# Mutating a minibinder against a Salmonella DUF7424 domain-containing protein

The target, a DUF7424 domain-containing protein from Salmonella (possibly one domain of it): MKKYLTIAAVSLLLSGCKVGVEADVNTDELQSTEQKEVSADLNFEVGSCSSSEDSRVESDGLLKIKSKIPTIFKNAEYVDCYTKNFDSFAHFKIPVSVGVMQKDKPFKNDVYLYSYGSIMAGIGAKKELISRIRQAERDIPSGMDFGITVNVNKGTKPFPKTITLLGVFADKDYPVPVGNLDFNMKKVALTLSDVSVQSLLEDGAVPFMVKPEYFDVFKGKD

The starting design, an 84-residue minibinder: MSEEELIEYLVELRLKDNDKEDIKQIAKAAAKHLVSYFKKNGVDLKYIISELEDAADKDSEFEVEGIILYFKNGKLYVRQKPPQ

Here is the predicted structure of the unmutated complex.
């Protein structure tokens, strides 16, 4: 028992700081050849919002994160620090580009939500941002543990009724490595799996919502 | 065979000679998710390879951990129940 507790404590010291990213996007924006922009929420875990010695003073950890995040995420704007379920978060807004991926029209922002052919929704990060994240992880001993949620709202333009999801959790903690969703609701919250986050950081882009080309055989069409 | 080799094999089975960039991205993402899912559920990757080779030869299907892997016109396809 004591030996296992010591091993567990060492393992916890290797865990990264939680970094939550949440964006709302409309399917019309994803299908637009004119680049759009949305404002995403970036929530960076801190030890506390306030100094332990004086609750009216921001903690040293918060002050460090407030100065550090804009050096990683360009145009990040600090909003506030809050506590939820005993965890504290420094909250920022970051700009995210949205639209159809086009070879000769690079996205304005370092983070982007795109469509491209059979990809109805994917997320990308420019290699310059990924490089700054890697550099910052050297300065944050535990690293950064990203949780990314994209809330996809149904627009007014045509969109497939059935879509294939790749490597996400949909509205609930149900894992969807590869599977179909009947998109009958106004909104679906898609949280990227750890594999999808890793793919984003390794490859620069990862699709998570695609046309249902994997399901044409088993629908019972006759 | 390593995890990376299986990922590359799954991509090859889906793509065949298709070089469209969107399909390549989809195939790569799907392969990574499937291999990770099988590993997390304790599935022997050698079993997956053996079943894939048999199904590819017969243009047939097999199921593992609630995922159906099947071939249609020599290409690999994948199905899972929708969430809910």

The site combined a largely hydrophobic stretch of target strands, including Ile119, Leu166, Pro177 and Pro207, with helices carrying polar Ser196, acidic Asp203 and aromatic Tyr214. The binder laid its second helix across this surface. Its Asp22, Gln25 and Ile26 gathered around target Ile119, its Lys28 and Lys32 paired with target Asp203, and its His33 reached target Pro177 and Ser196.

All structures and binding outcomes here are computational estimates, and none was measured. Each round mutated the working design, meaning the best so far, and was judged against it.

## Round 1: K28R + Y77R

K28R + Y77R left predicted binding about the same and was not kept. On the binder's second helix, Arg28 preserved lysine's charge and its salt bridge to target Asp203. On the third strand, Arg77 exchanged tyrosine's glancing contacts with target Glu213 and Tyr214 for a salt bridge to Asp216, without evident net benefit.

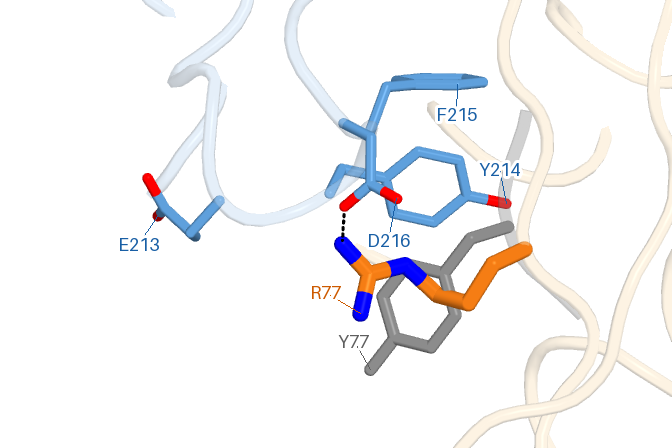
Y77R near target Glu213, Tyr214, Phe215 and Asp216, with the old side chain gray, the new one orange and target residues blue. The close-ups each come from a single predicted structure, whose polar contacts are dashed; the text counts only contacts that most of the models share.

## Round 2: D22Q + I26F

D22Q + I26F made the design far less likely to bind, by the model, and was dropped. Binder Asp22 had hydrogen-bonded to target Ser118, while Ile26 had nestled against target Ile119, Val210 and Tyr214. The mutant could not be placed reliably. Both replacements are larger and may have crowded a close fit, but neither was tested alone.

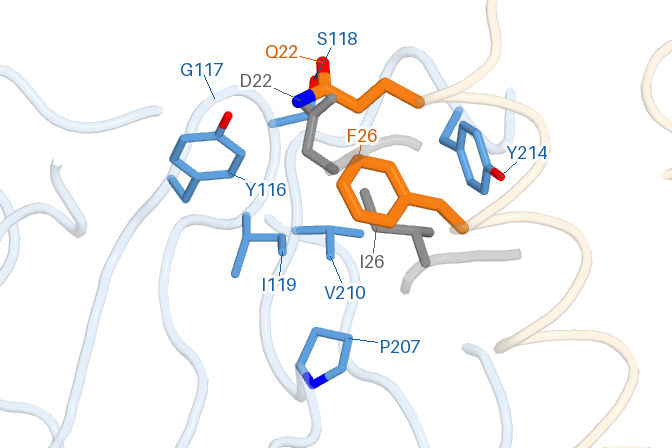
D22Q + I26F among target Tyr116, Ser118, Ile119, Val210 and Tyr214.

## Round 3: K20E + H33N

K20E + H33N was predicted to stabilize the complex, and both mutations entered the working design. Binder loop position 20 had no persistent target contact before or after. Asn33 gave up histidine's contact with target Leu166 but stayed against Gly167, Pro177 and Val195, hydrogen-bonding to Ser193 as well as Ser196. Binder Gln80 also gained a hydrogen bond to the backbone of target Pro175. A compact amide plausibly suits the two serines, although the charge reversal at 20 may have contributed.

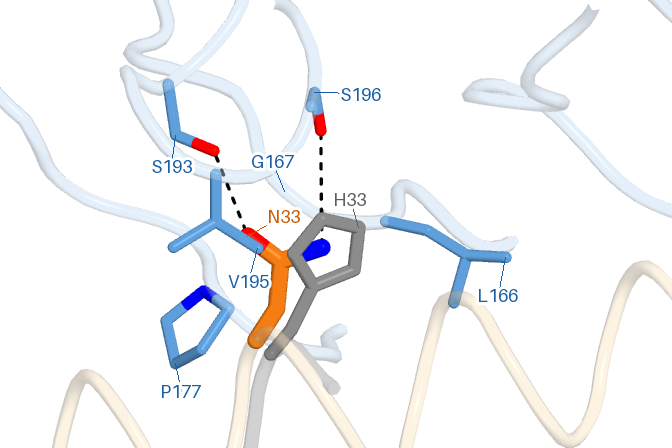
H33N beside target Leu166, Gly167, Pro177, Ser193, Val195 and Ser196.

## Round 4: R14H

With R14H, the modelled likelihood of binding hardly moved, so arginine stayed. From the binder's first helix, Arg14 had rested against target Tyr214 and hydrogen-bonded to its backbone. The shorter histidine only grazed that residue, and binder Tyr70 lost contact with target Asp216. These interactions apparently added little on balance.

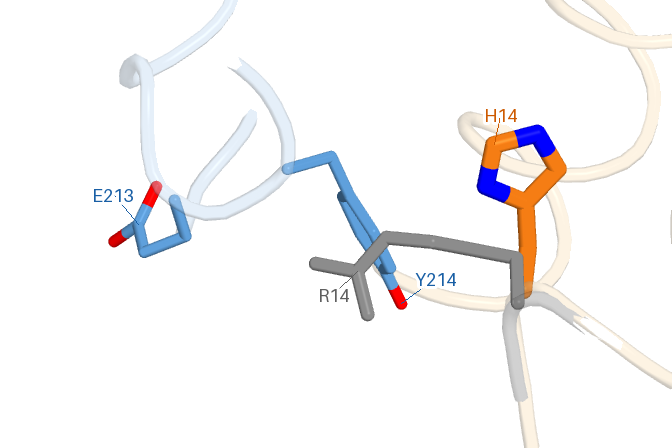
R14H next to target Glu213 and Tyr214.

## Round 5: R14K

R14K was predicted to leave the complex about as stable as before and was set aside. Lysine retained the positive charge but lost arginine's hold on target Tyr214, merely brushing Phe215. This again suggested that the binder did not depend on arginine here.

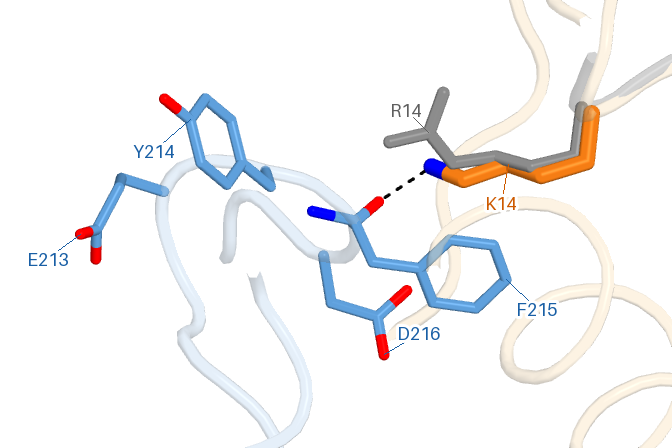
R14K with target Glu213, Tyr214, Phe215 and Asp216.

## Round 6: I23E + A29K

I23E + A29K was predicted to destabilize the complex severely and was discarded. In the binder's second helix, Ile23 had lain against target Tyr214, and Ala29 against target Pro207. The model found no dependable arrangement for the mutant. Burying charges against nonpolar surfaces costs favorable interactions with water, a plausible explanation, though either mutation could have been responsible.

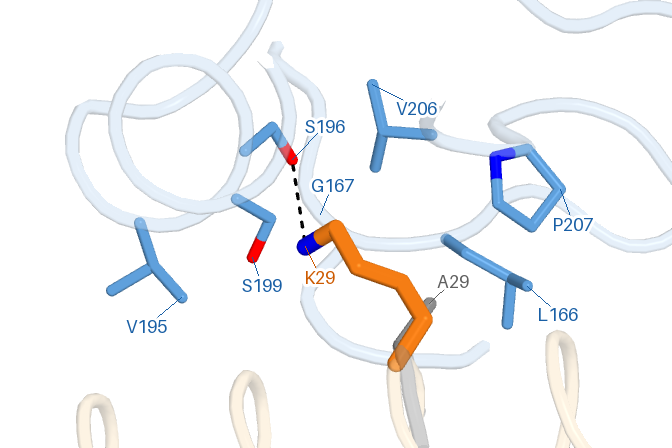
A29K amid target Leu166, Val195, Ser199, Val206 and Pro207.

## Round 7: Y37L + E61D

Y37L + E61D made no appreciable difference to predicted binding, and the working design stood. Binder Leu37 covered target Pro177 as tyrosine had, suggesting that an aromatic ring was unnecessary. Shortening Glu61, on the binder's first strand, removed a faint contact with target Lys219. Among other losses, binder Asn33 no longer bonded to target Ser193, a caution against crediting that bond alone for round 3.

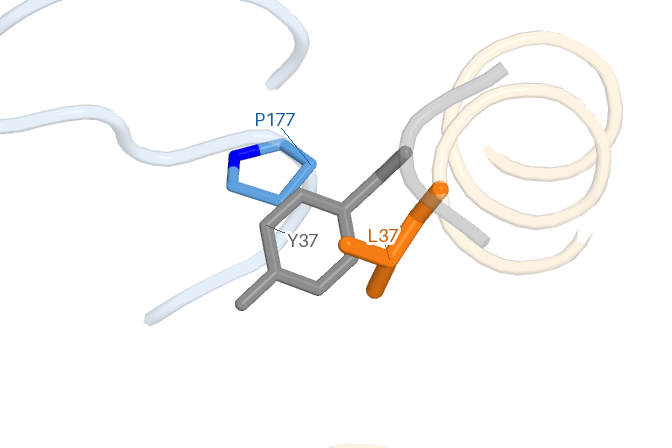
Y37L beside target Pro177.

## Round 8: V78I + Q80F

After V78I + Q80F, the design was about as likely to bind, by the model, and neither mutation was retained. On the binder's third strand, position 78 switched from target Val178 to Phe215. Phe80 could not make glutamine's hydrogen bond to target Pro175 and instead met Val178, Gly179 and Phe215. The new nonpolar contact may simply have offset the lost bond.

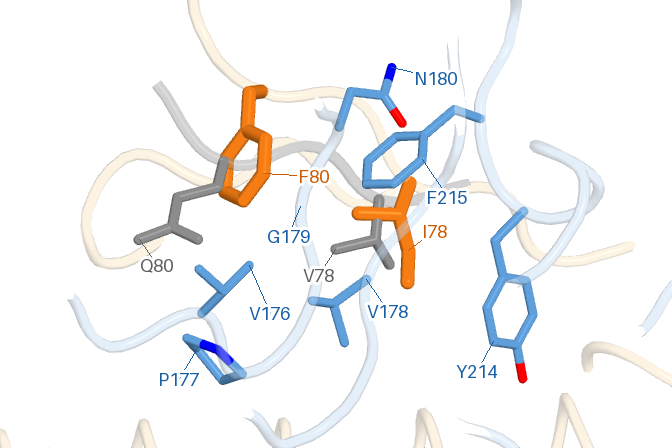
V78I + Q80F near target Val178, Gly179 and Phe215.

## Round 9: Q25S + A29L

Q25S + A29L came out neutral for computed stability and was not adopted. Binder Ser25 lost glutamine's hydrogen bond to target Tyr114 and its contacts with Ile119 and Pro207. Binder Leu29 reached beyond target Pro207 to Leu166 and Val206, and the binder shifted, pulling its Asp22 off target Tyr116 and the Ser118 backbone. Gains may have balanced losses, so leucine seemed tolerable at 29 in this combination.

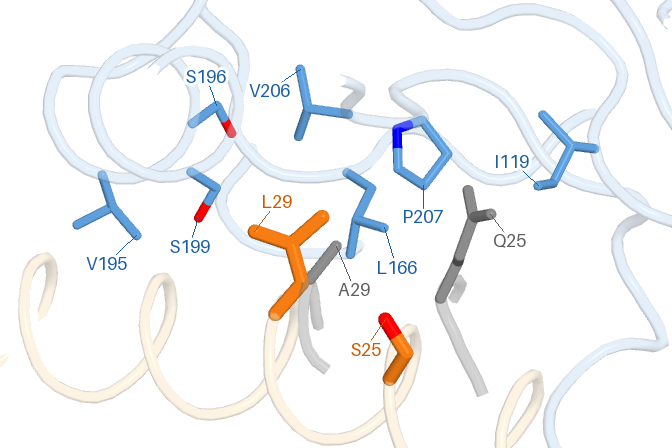
Q25S + A29L with target Ile119, Leu166, Val206 and Pro207.

## Round 10: L34F

L34F lowered the modelled likelihood of binding, so leucine remained on the binder's second helix. Both side chains touched target Val178, but with phenylalanine other binder residues came loose: Val78 from target Val178, Gln80 from the backbone of target Pro175, and Pro83 from target Tyr174. The bulkier ring probably displaced the binder's third strand and tail.

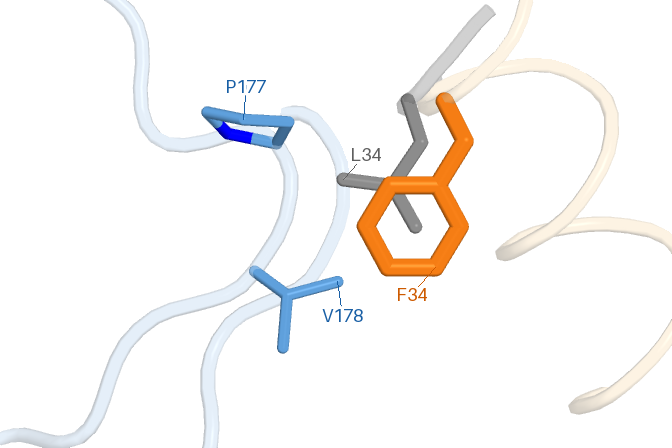
L34F against target Pro177 and Val178.

## Round 11: L34F + V78P

L34F + V78P destabilized the predicted complex and was rejected. Binder Phe34 touched target Pro177 as well as Val178, while position 78 moved from target Val178 to Phe215. Binder Asn33, Tyr70 and Tyr77 lost contacts with target Gly167, Asp216 and Tyr214, respectively. Proline often disrupts strands, but L34F had been unfavorable alone, so proline's share was unclear.

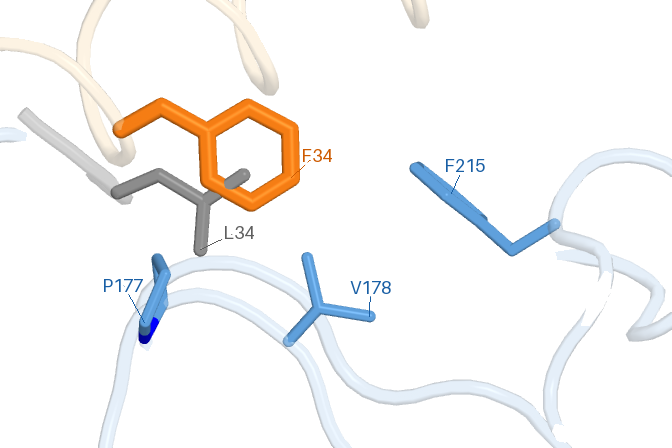
L34F with target Pro177, Val178 and Phe215.

## Round 12: D22I + Q25S

D22I + Q25S left the design less likely to bind, by the model, and went no further. Binder Ile22 stayed against target Tyr116 and Ile119 and added Gly117, but could not reproduce aspartate's hydrogen bond to the Ser118 backbone. Binder Ser25 lost the bond to target Tyr114 and only skimmed Ile119 and Pro207. Both bonds had also vanished in round 9, where Leu29 may have supplied compensation that was missing here.

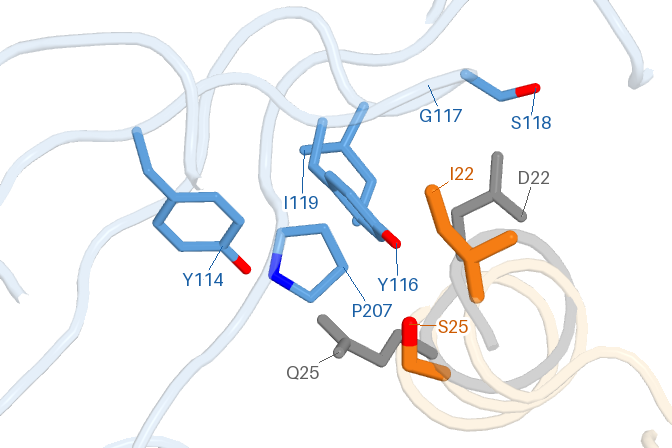
D22I + Q25S among target Tyr114, Tyr116, Ser118, Ile119 and Pro207.

## Round 13: E61D + P82K

E61D + P82K had essentially no effect on predicted stability and was not carried forward. Binder Glu61 and loop residue Pro82 had made marginal contacts with target Lys219 and Tyr174, respectively. Neither replacement engaged the target consistently, as might be expected at the rim of an interface.

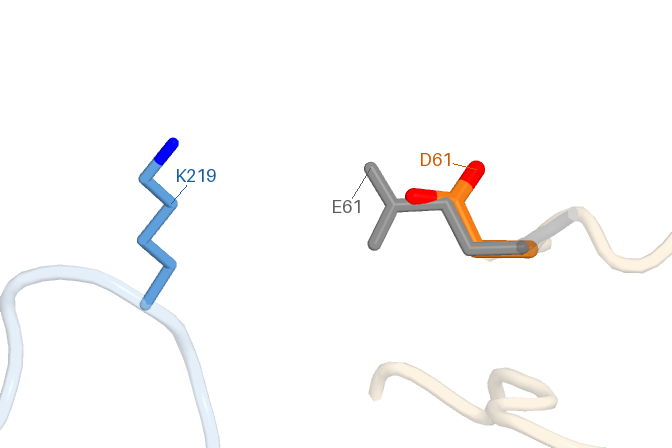
E61D near target Lys219.

## Round 14: E21D + K32R

E21D + K32R made binding more likely, by the model, and both mutations joined the working design. Binder Asp21 leaned on target Tyr116 as glutamate had. Binder Arg32 kept the salt bridge to target Asp203 and added a hydrogen bond to Ser199. Arginine's broad guanidinium group can serve neighboring partners at once, which may explain the gain, although the mutations were not separated.

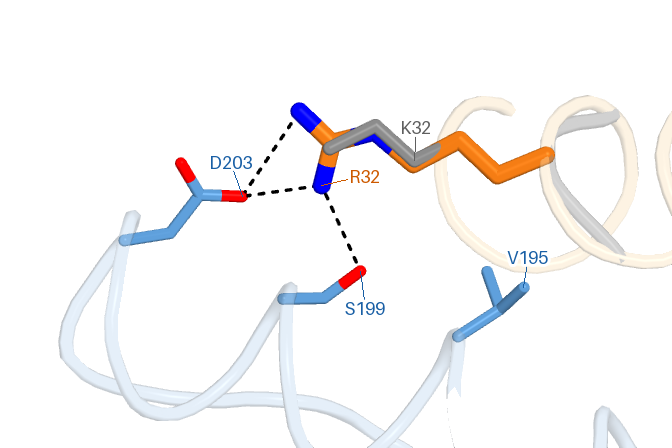
K32R beside target Val195, Ser199 and Asp203.

## Round 15: N33H + I68V

N33H + I68V sharply reduced the predicted stability of the complex and was abandoned. Binder His33 still bonded to target Ser193 and Ser196 but lost Pro177. The binder shifted, separating its Arg32 from target Ser199 and its Leu34 from target Val178. Position 68, on the binder's second strand, had no lasting target contact in either form. Histidine had been accommodated in the starting design, so altered internal packing from Val68 may have shared the blame.

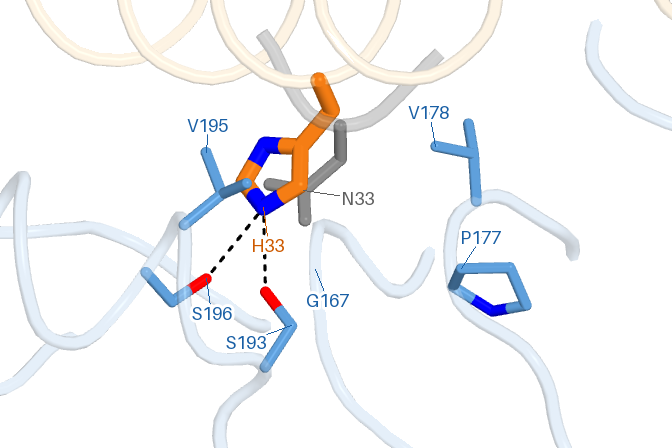
N33H among target Gly167, Pro177, Val178, Ser193 and Ser196.

## Round 16: R14L

R14L was predicted to stabilize the complex and was kept. In this working design, binder Arg14 had formed a salt bridge with target Glu213 and lain against Tyr214. Leu14 gave these up and made a backbone hydrogen bond to target Tyr214. Meanwhile, binder Ile23 gained contact with target Tyr214 as binder Val78 lost it, and binder Ile26 and Ala30 reached target Phe215.

Leucine may have let the second helix settle against these aromatic rings. Histidine and lysine had been neutral in an earlier working design, so simply removing arginine was probably not enough.

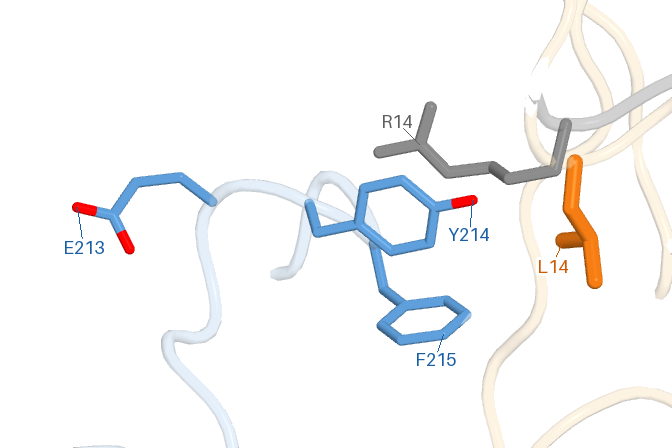
R14L next to target Glu213, Tyr214 and Phe215.

## The resulting design

The best design carried R14L + K20E + E21D + K32R + H33N. By the model, it was far more likely to bind than the starting design, and its interface was predicted with confidence.

Its sequence: MSEEELIEYLVELLLKDNDEDDIKQIAKAAARNLVSYFKKNGVDLKYIISELEDAADKDSEFEVEGIILYFKNGKLYVRQKPPQ

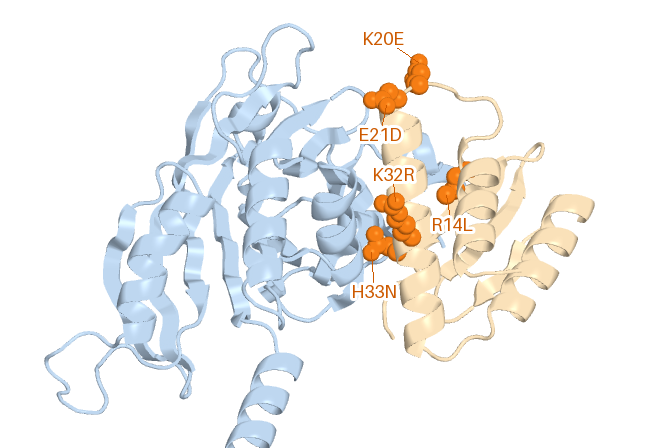
The whole final complex, with the target pale blue, the binder pale orange and side chains that differ from the start as orange spheres.

## What this target wants from a binder

The predictions favored a helix with a nonpolar center: binder Ile23, Ile26, Ala29 and Ala30 against the target surface formed by Ile119, Pro207, Val210, Tyr214 and Phe215. Leucine was preferred at binder position 14, near target Tyr214, and at 34, against target Val178. Only these two preferences rested on single mutations.

Around that center, the favored designs used well-matched polar groups. Binder Asp22 bonded to the backbone of target Ser118, Gln25 to target Tyr114, and Asn33 to target Ser193 and Ser196. Positive residues at binder positions 28 and 32 met target Asp203, with arginine at 32 also reaching target Ser199.

The predictions disfavored phenylalanine at binder position 34, charges at 23 and 29 together, larger residues at 22 and 26 together, D22I + Q25S, and N33H + I68V. The mutations tried at 37, 61, 77, 80 and 82 made little difference in their pairings. Overall, the model favored preserving the fit of the central helix over simply adding contacts around its edges.